Substitutions in a minibinder against RuvC

The starting design is a 69-residue minibinder that lays two helices against RuvC, the crossover junction endodeoxyribonuclease, from Alphaproteobacteria.

Target sequence: MDLSAQTTIIGIDPGLQHTGWGVINSIGNRVSWIAHGVINPPTSLPLADRLAFLARELRKIIELYAPSEAAVEETFFANSAKTSLLLGHARGAALAILAGEGLVVSEYATRRVKKALVGTGSAEKDQVAFMVKRLLPNCDALKSDSADALAVALCHATERKMAQAVLRAR

Starting design: MSDEEFSRLHARVFGKMRARFRREAEELARLLRERGIPAPEPPRDPEDMTLFELAQHIARLEEALEAAQ

Backbone model:
């Protein structure tokens, strides 16, 4: 509403092998798909070069679609230090680039994303992907990694609308 | 925000989309009846169904229509 200007949101599902991304528009009560994809840093590269690859690709996406807000999924593995560290590297690189490009960055727990899209924090991944497709019907060639990224972007759009509704209900 | 407050607010925010999904489900059910194809019953009163439940119901109606072709 006083979002008379549209808001372009990028969602990120970080990973060193596969970083999903999705871009949507949010205007009033509507959302629409713009683009999505997966960044795949080559596994033959050392860690630093893989992170640089991720950063360069993410910067290109930001320049192309000009999002003003970013939503990043919080991913947590308490019992695998090695896996958690590698995920943390990719996530940290993504956050640094998003914030460095001037985007307002929000982070969302997996349970929150599931609750926003499916209505329960214990939803299955296929239920989340199903809802992404129903909420973004013009989205073609949807892949698992980019579906998760679009889901976090949709969660952010939902949270924005809900925050506005709370303010109006004072 | 409590889970109950979240759910009520979510339903309100998506009210127009839920109404659109209900209309889509109604049209699909009408199409099935016109063709003599048994239409799956909704699991609950459509006015009480969540957006996800409505989407699932629409998918079942679409499957019934596709299967009869």
């Amino acid at each position: 509403m006083d979002l008379s200007a549209q808001t372009t949101i990028i969602g990120i599902d970080p990973g060193l092998q596969h970083t999903g991304w999705g871009v949507i528009n949010s205007i009033g009560n509507r959302v629409s798909w713009i683009a999505h994809g997966v960044i795949n840093p080559p596994t033959s590269l050392p860690l630093a070069d893989r992170l640089a690859f991720l950063a360069r690709e993410l910067r290109k996406i930001i320049e192309l679609y000009a999002p003003s807000e970013a939503a990043v999924e919080e991913t947590f593995f308490a019992n695998s230090a090695k896996t958690s560290l590698l995920l943390g590297h990719a996530r940290g690189a993504a956050l640094a680039i998003l914030a460095g490009e001037g985007l307002v960055v929000s982070e969302y727990a997996t349970r929150r994303v599931k609750k926003a899209l499916v209505g329960t924090g214990s939803a299955e991944k296929d239920q989340v992907a199903f809802m992404v497709k129903r909420l973004l019907p013009n989205c073609d060639a949807l892949k698992s990694d980019s579906a998760d990224a679009l889901a976090v972007a949709l969660c952010h759009a939902t949270e924005r609308k809900m925050a506005q509704a709370v303010l109006r209900a004072r | 925000m409590s889970d109950e407050e979240f759910s009520r607010l979510h339903a309100r925010v998506f009210g127009k989309m839920r109404a659109r999904f209900r209309r889509e489900a109604e049209e699909l059910a009408r199409l099935l009846r016109e063709r003599g194809i048994p239409a799956p019953e909704p699991p609950r009163d459509p006015e009480d169904m969540t957006l996800f439940e409505l989407a699932q119901h629409i998918a079942r109606l679409e499957e019934a229509l596709e299967a009869a072709q």

On the binder's first helix, Phe6, Leu9 and Val13 gather around target Met162, while Phe14 meets target Thr158 and Met17 meets target Leu135. Asp3 forms a salt bridge with target Lys115, and His10 hydrogen-bonds to the backbone of target Ala116. On the second helix, Leu51, Phe52, Ala55 and Ala59 cover the patch around target Phe130 and Met131, and Glu62 pairs with target Arg134.

Every structure here is predicted, and every outcome is computed from those structures rather than measured. Each variant is compared with its parent, the best design so far, and substitutions carry forward only where stated.

1. Q: What happens on changing arginine 12 to glutamate? A: Computed binding goes down. Neither side chain at this first-helix position holds a steady contact with the target, but binder Leu9 loses its packing against target Met162. The contacts do not explain how the charge reversal causes this.

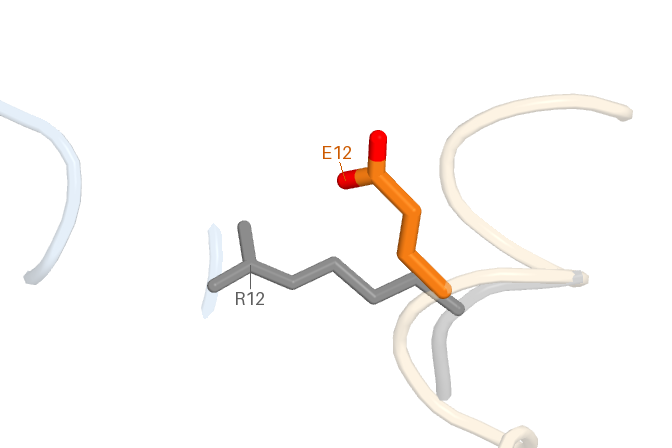
Arginine 12 to glutamate, with no target residue near enough to draw; close-ups show the old side chain in gray, the new in orange and target residues in blue. Throughout, dashed lines are the polar contacts of just the one model drawn; the discussion ignores those that don't recur across predictions.

2. Q: How does the design fare with valine 13 to alanine and phenylalanine 14 to lysine? A: Computed binding drops sharply. In the parent, Val13 rests against target Lys161 and Met162, and Phe14 against target Thr158. The variant cannot be placed reliably, perhaps because it shrinks one nonpolar contact and puts a charge into the other.

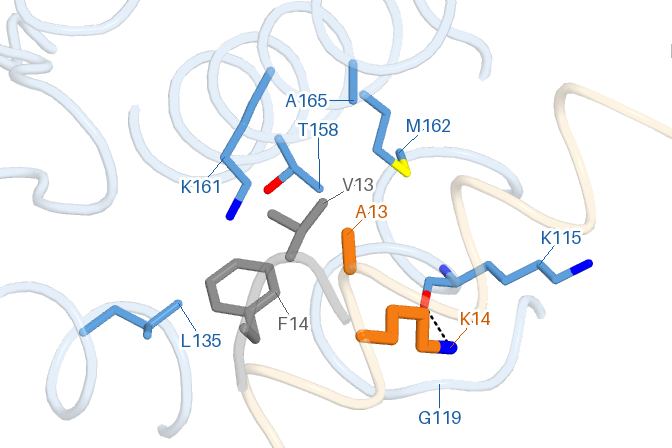
Valine 13 to alanine and phenylalanine 14 to lysine, near target Thr158, Lys161 and Met162.

3. Q: What follows from aspartate 3 to tyrosine, valine 13 to aspartate and methionine 17 to isoleucine? A: Computed binding goes far down, and the variant's position is uncertain. It gives up the acid that pairs with target Lys115, brings a charge beside target Met162 and reshapes the side chain on target Leu135. Any of these could contribute.

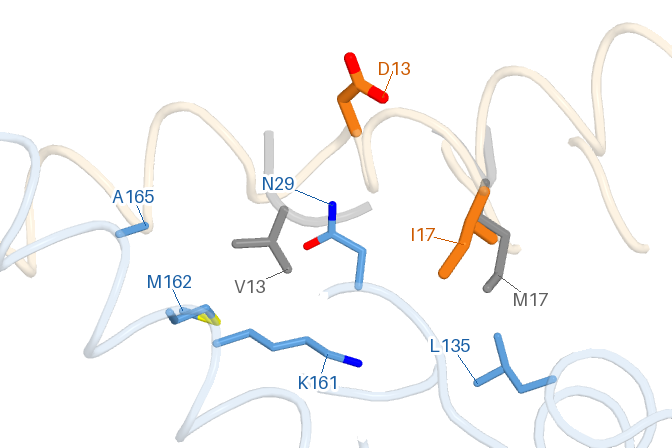
Valine 13 to aspartate and methionine 17 to isoleucine, laid onto the parent's pose near target Leu135, Lys161 and Met162.

4. Q: What about phenylalanine 6 to tyrosine, lysine 16 to proline and methionine 17 to glutamine? A: Computed binding goes up greatly. Tyr6 keeps the ring's packing against target Lys115 and Met162 and adds a hydrogen bond to target Glu159. Pro16 rests on target Asn29, which Lys16 only grazes, and Gln17 trades packing on target Leu135 for a hydrogen bond to that asparagine's backbone. Binder His10 also gains contact with target Met162. The variant seems to suit the polar edges of the site, though no single substitution can be credited. All three carry forward.

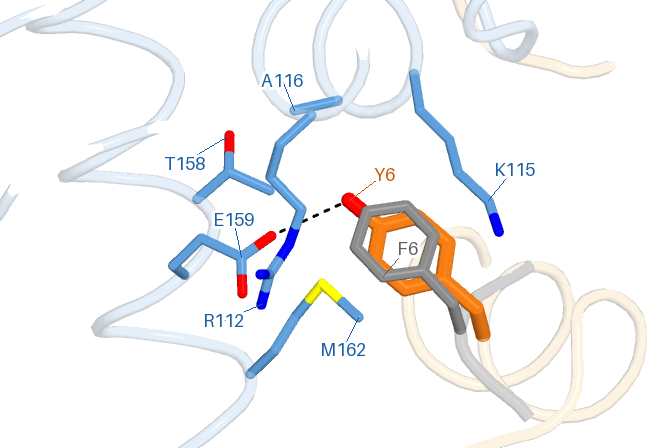
Phenylalanine 6 to tyrosine, with target Lys115, Glu159 and Met162.

5. Q: What comes of tyrosine 6 to valine, leucine 9 to glutamine and arginine 20 to alanine? A: There is a large fall in computed binding, with no dependable pose. Tyr6 and Leu9 both cover target Met162 in the parent. Losing that cover may outweigh any relief from removing Arg20's positive charge near target Arg30.

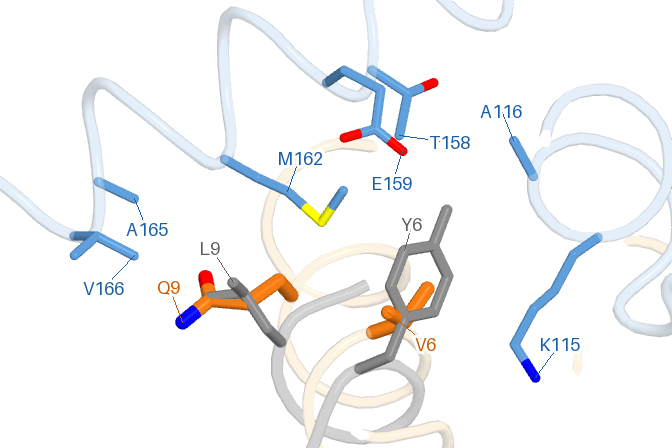
Tyrosine 6 to valine and leucine 9 to glutamine, with target Lys115, Glu159 and Met162.

6. Q: How do arginine 20 to glutamine and alanine 55 to lysine affect the design? A: They send computed binding far down, leaving no reliable placement. Gln20 removes a like charge near target Arg30, but Lys55 introduces one where the small alanine fits against target Phe130 and Arg134. Crowding and repulsion there are plausible, though the pair is not separated.

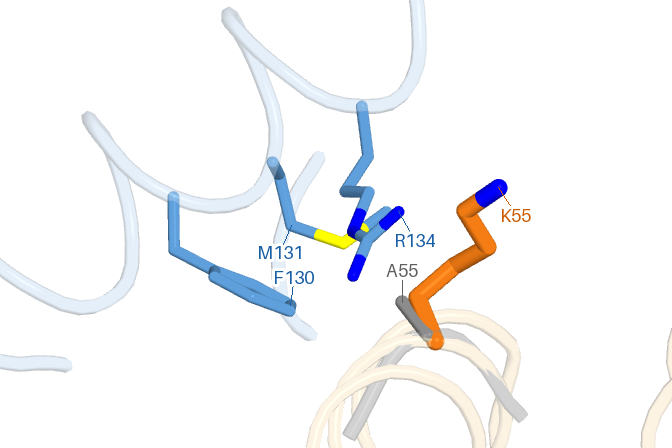
Alanine 55 to lysine, with target Phe130, Met131 and Arg134.

7. Q: What does glutamate 62 to methionine do on the second helix? A: Computed binding falls steeply. The salt bridge to target Arg134 disappears, and the neutral methionine finds no lasting partner. Binder Glu24 pairs with that arginine instead, which suggests that a bridge from the first helix is no substitute.

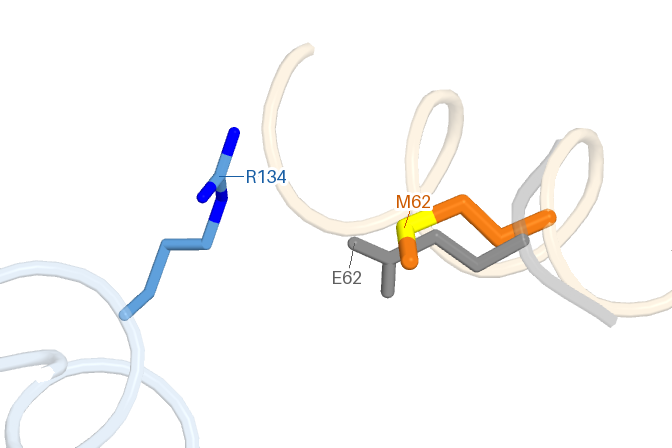
Glutamate 62 to methionine, with target Arg134.

8. Q: What is the effect of alanine 55 to glutamate? A: Computed binding goes down a long way. Glu55 keeps alanine's contacts with target Phe130 and Arg134, reaches target Met131 and forms a salt bridge with the arginine, as does binder Glu24. However, binder Glu62 loses its own bridge and Phe52 leaves target Phe130. The new contacts appear to displace more useful ones.

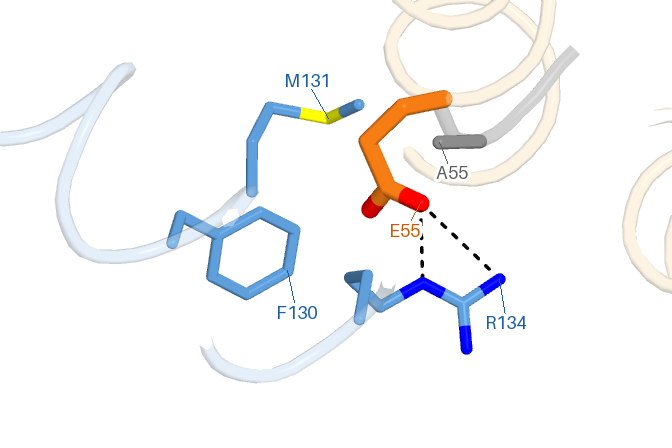
Alanine 55 to glutamate, with target Phe130, Met131 and Arg134.

9. Q: What happens with arginine 20 to histidine, phenylalanine 21 to valine and phenylalanine 52 to methionine? A: Computed binding drops heavily, and no pose is trustworthy. Besides changing the neighbor of target Arg30, the variant removes the ring of Phe21 from target Arg134 and that of Phe52 from target Val118, Gln127, Phe130 and Met131. The smaller replacements probably cover these surfaces less well.

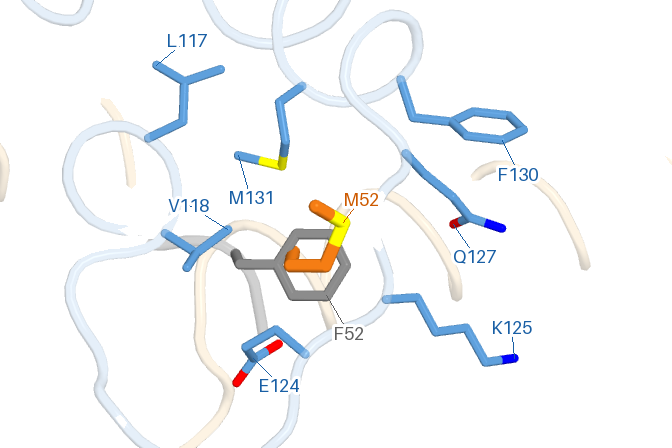
Phenylalanine 52 to methionine, with target Val118, Gln127, Phe130 and Met131.

10. Q: How does leucine 51 to tyrosine fare alongside phenylalanine 52 to leucine? A: The pair takes computed binding far down, and the binder has no clear placement. Both parent residues touch target Met131. Reversing the order of aliphatic and aromatic side chains keeps the patch largely nonpolar, so shape probably matters too.

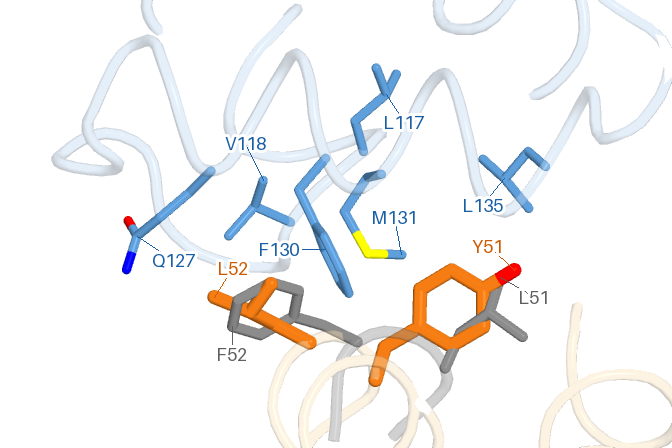
Leucine 51 to tyrosine and phenylalanine 52 to leucine, with target Val118, Phe130 and Met131.

11. Q: What results from tyrosine 6 to valine with valine 13 to aspartate? A: Computed binding goes down sharply. Val6 only brushes target Met162 and lacks tyrosine's contacts with target Lys115 and Glu159. Asp13 leaves target Lys161 and Met162 and just grazes Thr158. Binder Asp3 also loses its salt bridge, so this end of the first helix seems to loosen, although Gln17 gains packing on target Leu135.

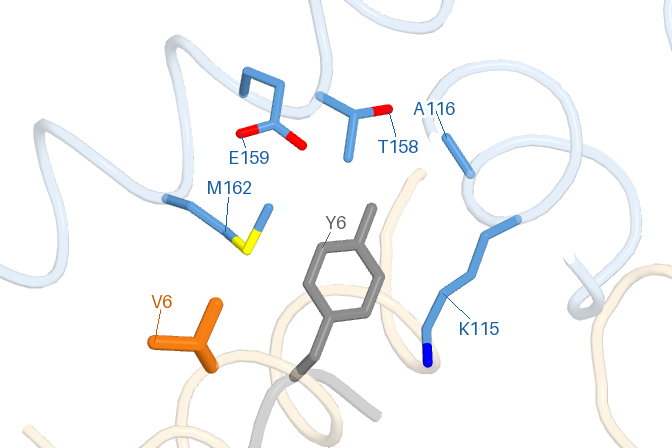
Tyrosine 6 to valine, with target Lys115, Glu159 and Met162.

12. Q: What about glutamine 17 to asparagine, glutamate 24 to aspartate and alanine 59 to aspartate? A: Computed binding ends up far lower. Asn17 swaps the hydrogen bond to target Asn29 for packing on target Leu135, and Asp24 loses a faint contact with target Arg134. Asp59 stays on target Phe130 and adds a salt bridge to that arginine. Binder His10, Phe14 and Arg20 gain contacts too, so the contacts do not readily explain the fall.

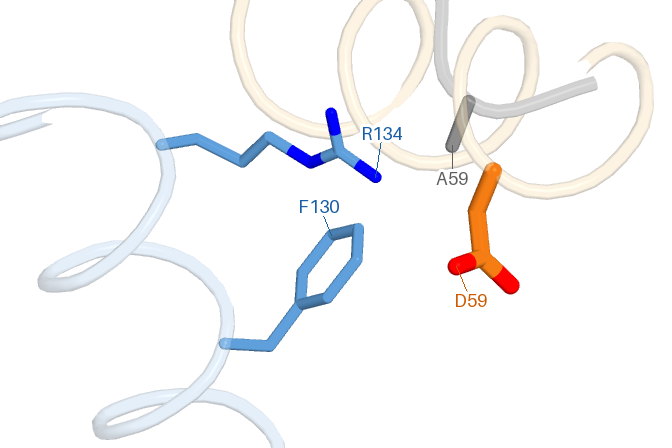
Alanine 59 to aspartate, with target Phe130 and Arg134.

13. Q: How does the design respond to alanine 55 to proline? A: Computed binding goes down by a wide margin. Pro55 retains target Phe130 and Arg134 and adds Met131, while binder Leu9 and Phe52 gain packing. Yet Tyr6, His10 and Val13 lose contacts with target Lys115, Ala116 and Lys161, respectively. Proline cannot donate a helical hydrogen bond and may distort the second helix enough to shift the whole binder.

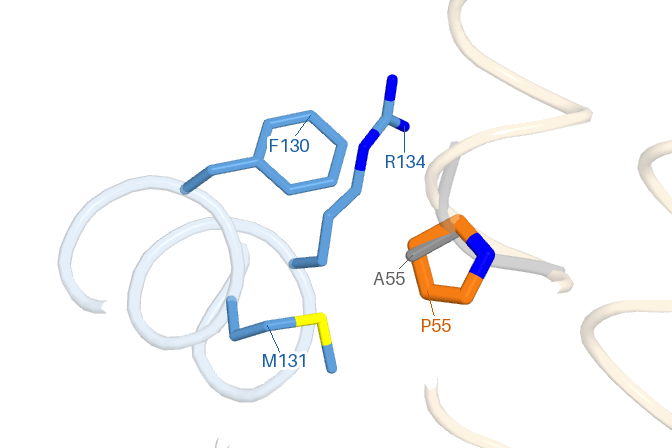
Alanine 55 to proline, with target Phe130, Met131 and Arg134.

14. Q: What does isoleucine 58 to valine do? A: Computed binding goes up. Both side chains only skim target Arg134 from the second helix. Elsewhere, binder Phe14 and Gln17 settle against target Leu135 and Arg20 hydrogen-bonds to the backbone of target Arg134, while Tyr6 loses its bond to target Glu159 and His10 leaves target Met162. The smaller side chain may let the helices seat differently. Val58 carries forward.

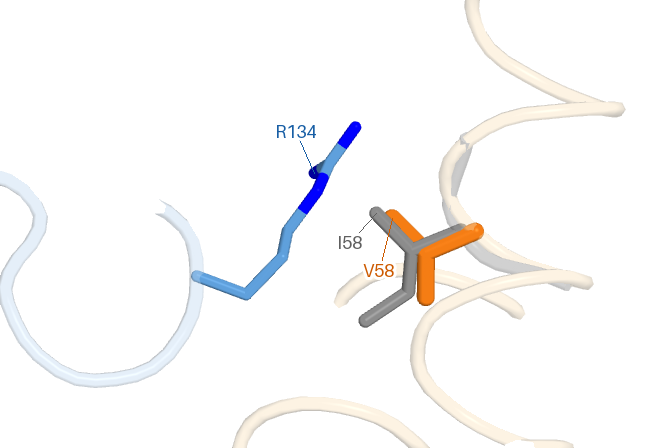
Isoleucine 58 to valine, with target Arg134.

15. Q: What follows from glutamine 17 to arginine with arginine 20 to methionine? A: Computed binding holds about level. Arg17 keeps the packing on target Leu135 and bonds to the backbone of target Arg134 and Leu135 instead of Asn29. Met20 lacks its predecessor's bond to target Arg134, and binder Phe21 loses its packing there. Gains and losses seem to cancel, and the parent stays.

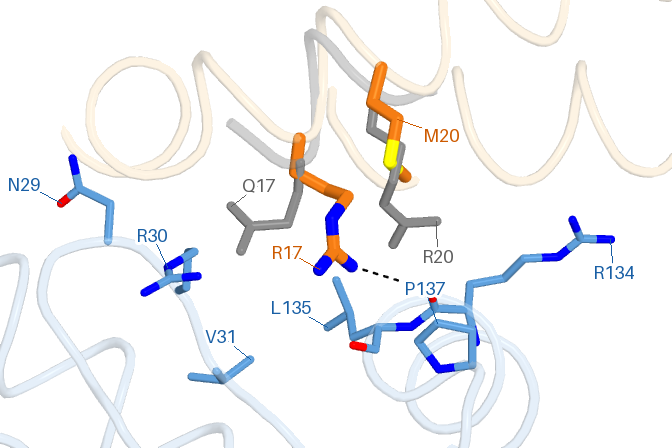
Glutamine 17 to arginine and arginine 20 to methionine, with target Asn29, Arg30, Arg134 and Leu135.

16. Q: What comes of glutamine 17 to alanine and glutamate 62 to tryptophan? A: Computed binding drops steeply. Ala17 loses the bond to target Asn29 and scarcely reaches target Leu135. Trp62 makes no steady contact in place of the salt bridge to target Arg134, which now pairs with binder Glu24 and lies near the like charge of binder Arg20. This echoes variant 7, though both substitutions may contribute.

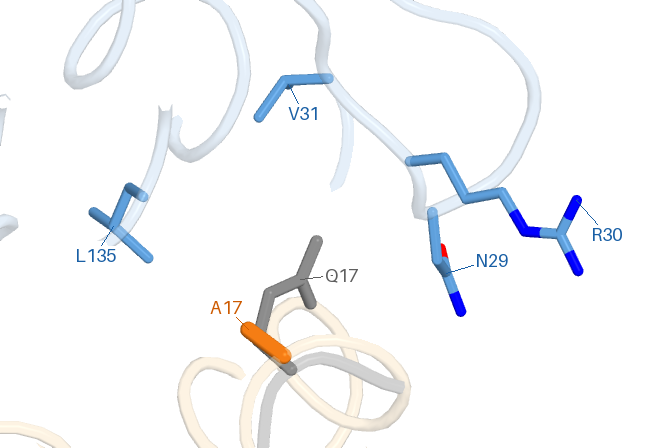
Glutamine 17 to alanine, with target Asn29 and Leu135.

17. Q: What does glutamine 17 to arginine do alone? A: It brings computed binding down. Arg17 keeps the backbone bond to target Asn29, but both it and binder Phe14 come off target Leu135. Binder Arg20 and Ala55 also lose contacts, and gains at Asp3, Tyr6 and His10 apparently fall short. By comparison, Met20 seems to offset this cost in variant 15.

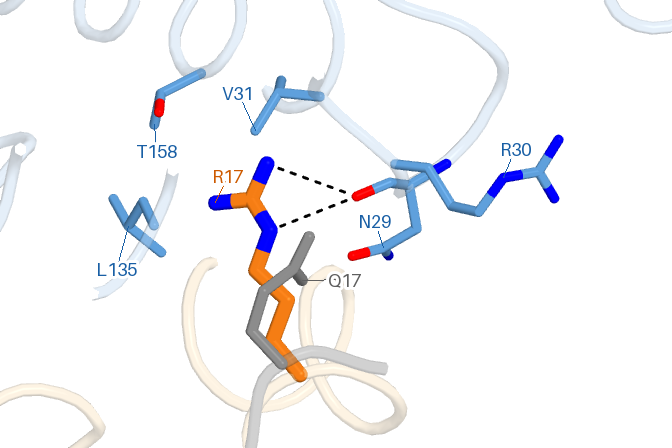
Glutamine 17 to arginine, with target Asn29, Arg30 and Leu135.

18. Q: How does the design fare with arginine 12 to glutamate and phenylalanine 21 to tryptophan? A: Computed binding goes up. Position 12 stays at the margin, grazing target Ala165, while the larger ring of Trp21 extends from target Arg134 onto Met131 and Leu135. Binder Gln17 and Arg20 lose their bonds to the target backbone, Phe14 leaves target Leu135, and Arg20 lies against target Arg30 despite their like charges. Broader packing is a plausible reason, since Glu12 alone lowers computed binding in an earlier parent, but Trp21 is never tested alone. Both carry forward.

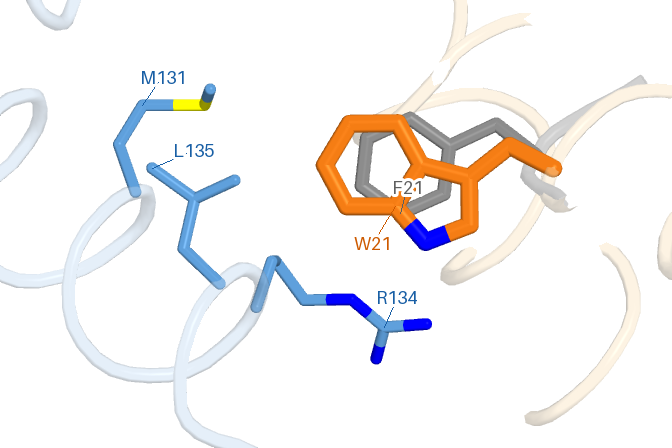
Phenylalanine 21 to tryptophan, with target Met131, Arg134 and Leu135.

The best design is variant 18, with computed binding far above the start. It carries Tyr6, Glu12, Pro16, Gln17, Trp21 and Val58, and its confidently predicted interface includes the hydrogen bond from Tyr6 to target Glu159.

Final design: MSDEEYSRLHAEVFGPQRARWRREAEELARLLRERGIPAPEPPRDPEDMTLFELAQHVARLEEALEAAQ

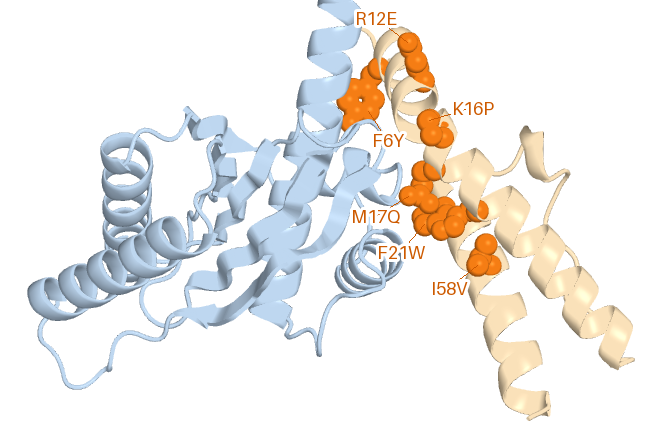
The final complex, with the target pale blue, the binder pale orange and side chains that differ from the start as orange spheres.

Against this target, the predictions favor well-fitted cover of two largely nonpolar patches, with polar contacts at their edges. Around target Met162, they favor an aromatic ring at binder position 6 and nonpolar side chains at 9, 13 and 14, alongside Asp3 and His10 facing target Lys115 and Ala116. Around target Phe130, Met131 and Leu135, they favor a broad ring at binder position 21, leucine at 51, phenylalanine at 52 and alanine at 55 and 59, with valine at 58 and Glu62 paired to target Arg134. Binder Pro16 and Gln17 suit the edge by target Asn29 and Leu135. Many of these preferences rest on combined substitutions; those at 17, 55, 58 and 62 have support from single ones.

The predictions disfavor charges in the nonpolar face at binder positions 13 and 14, loss of the rings at 6 and 52, long charged side chains or proline at 55, and removal of the acid at 62. An added contact or salt bridge is no assurance of higher computed binding, especially when it displaces an existing one.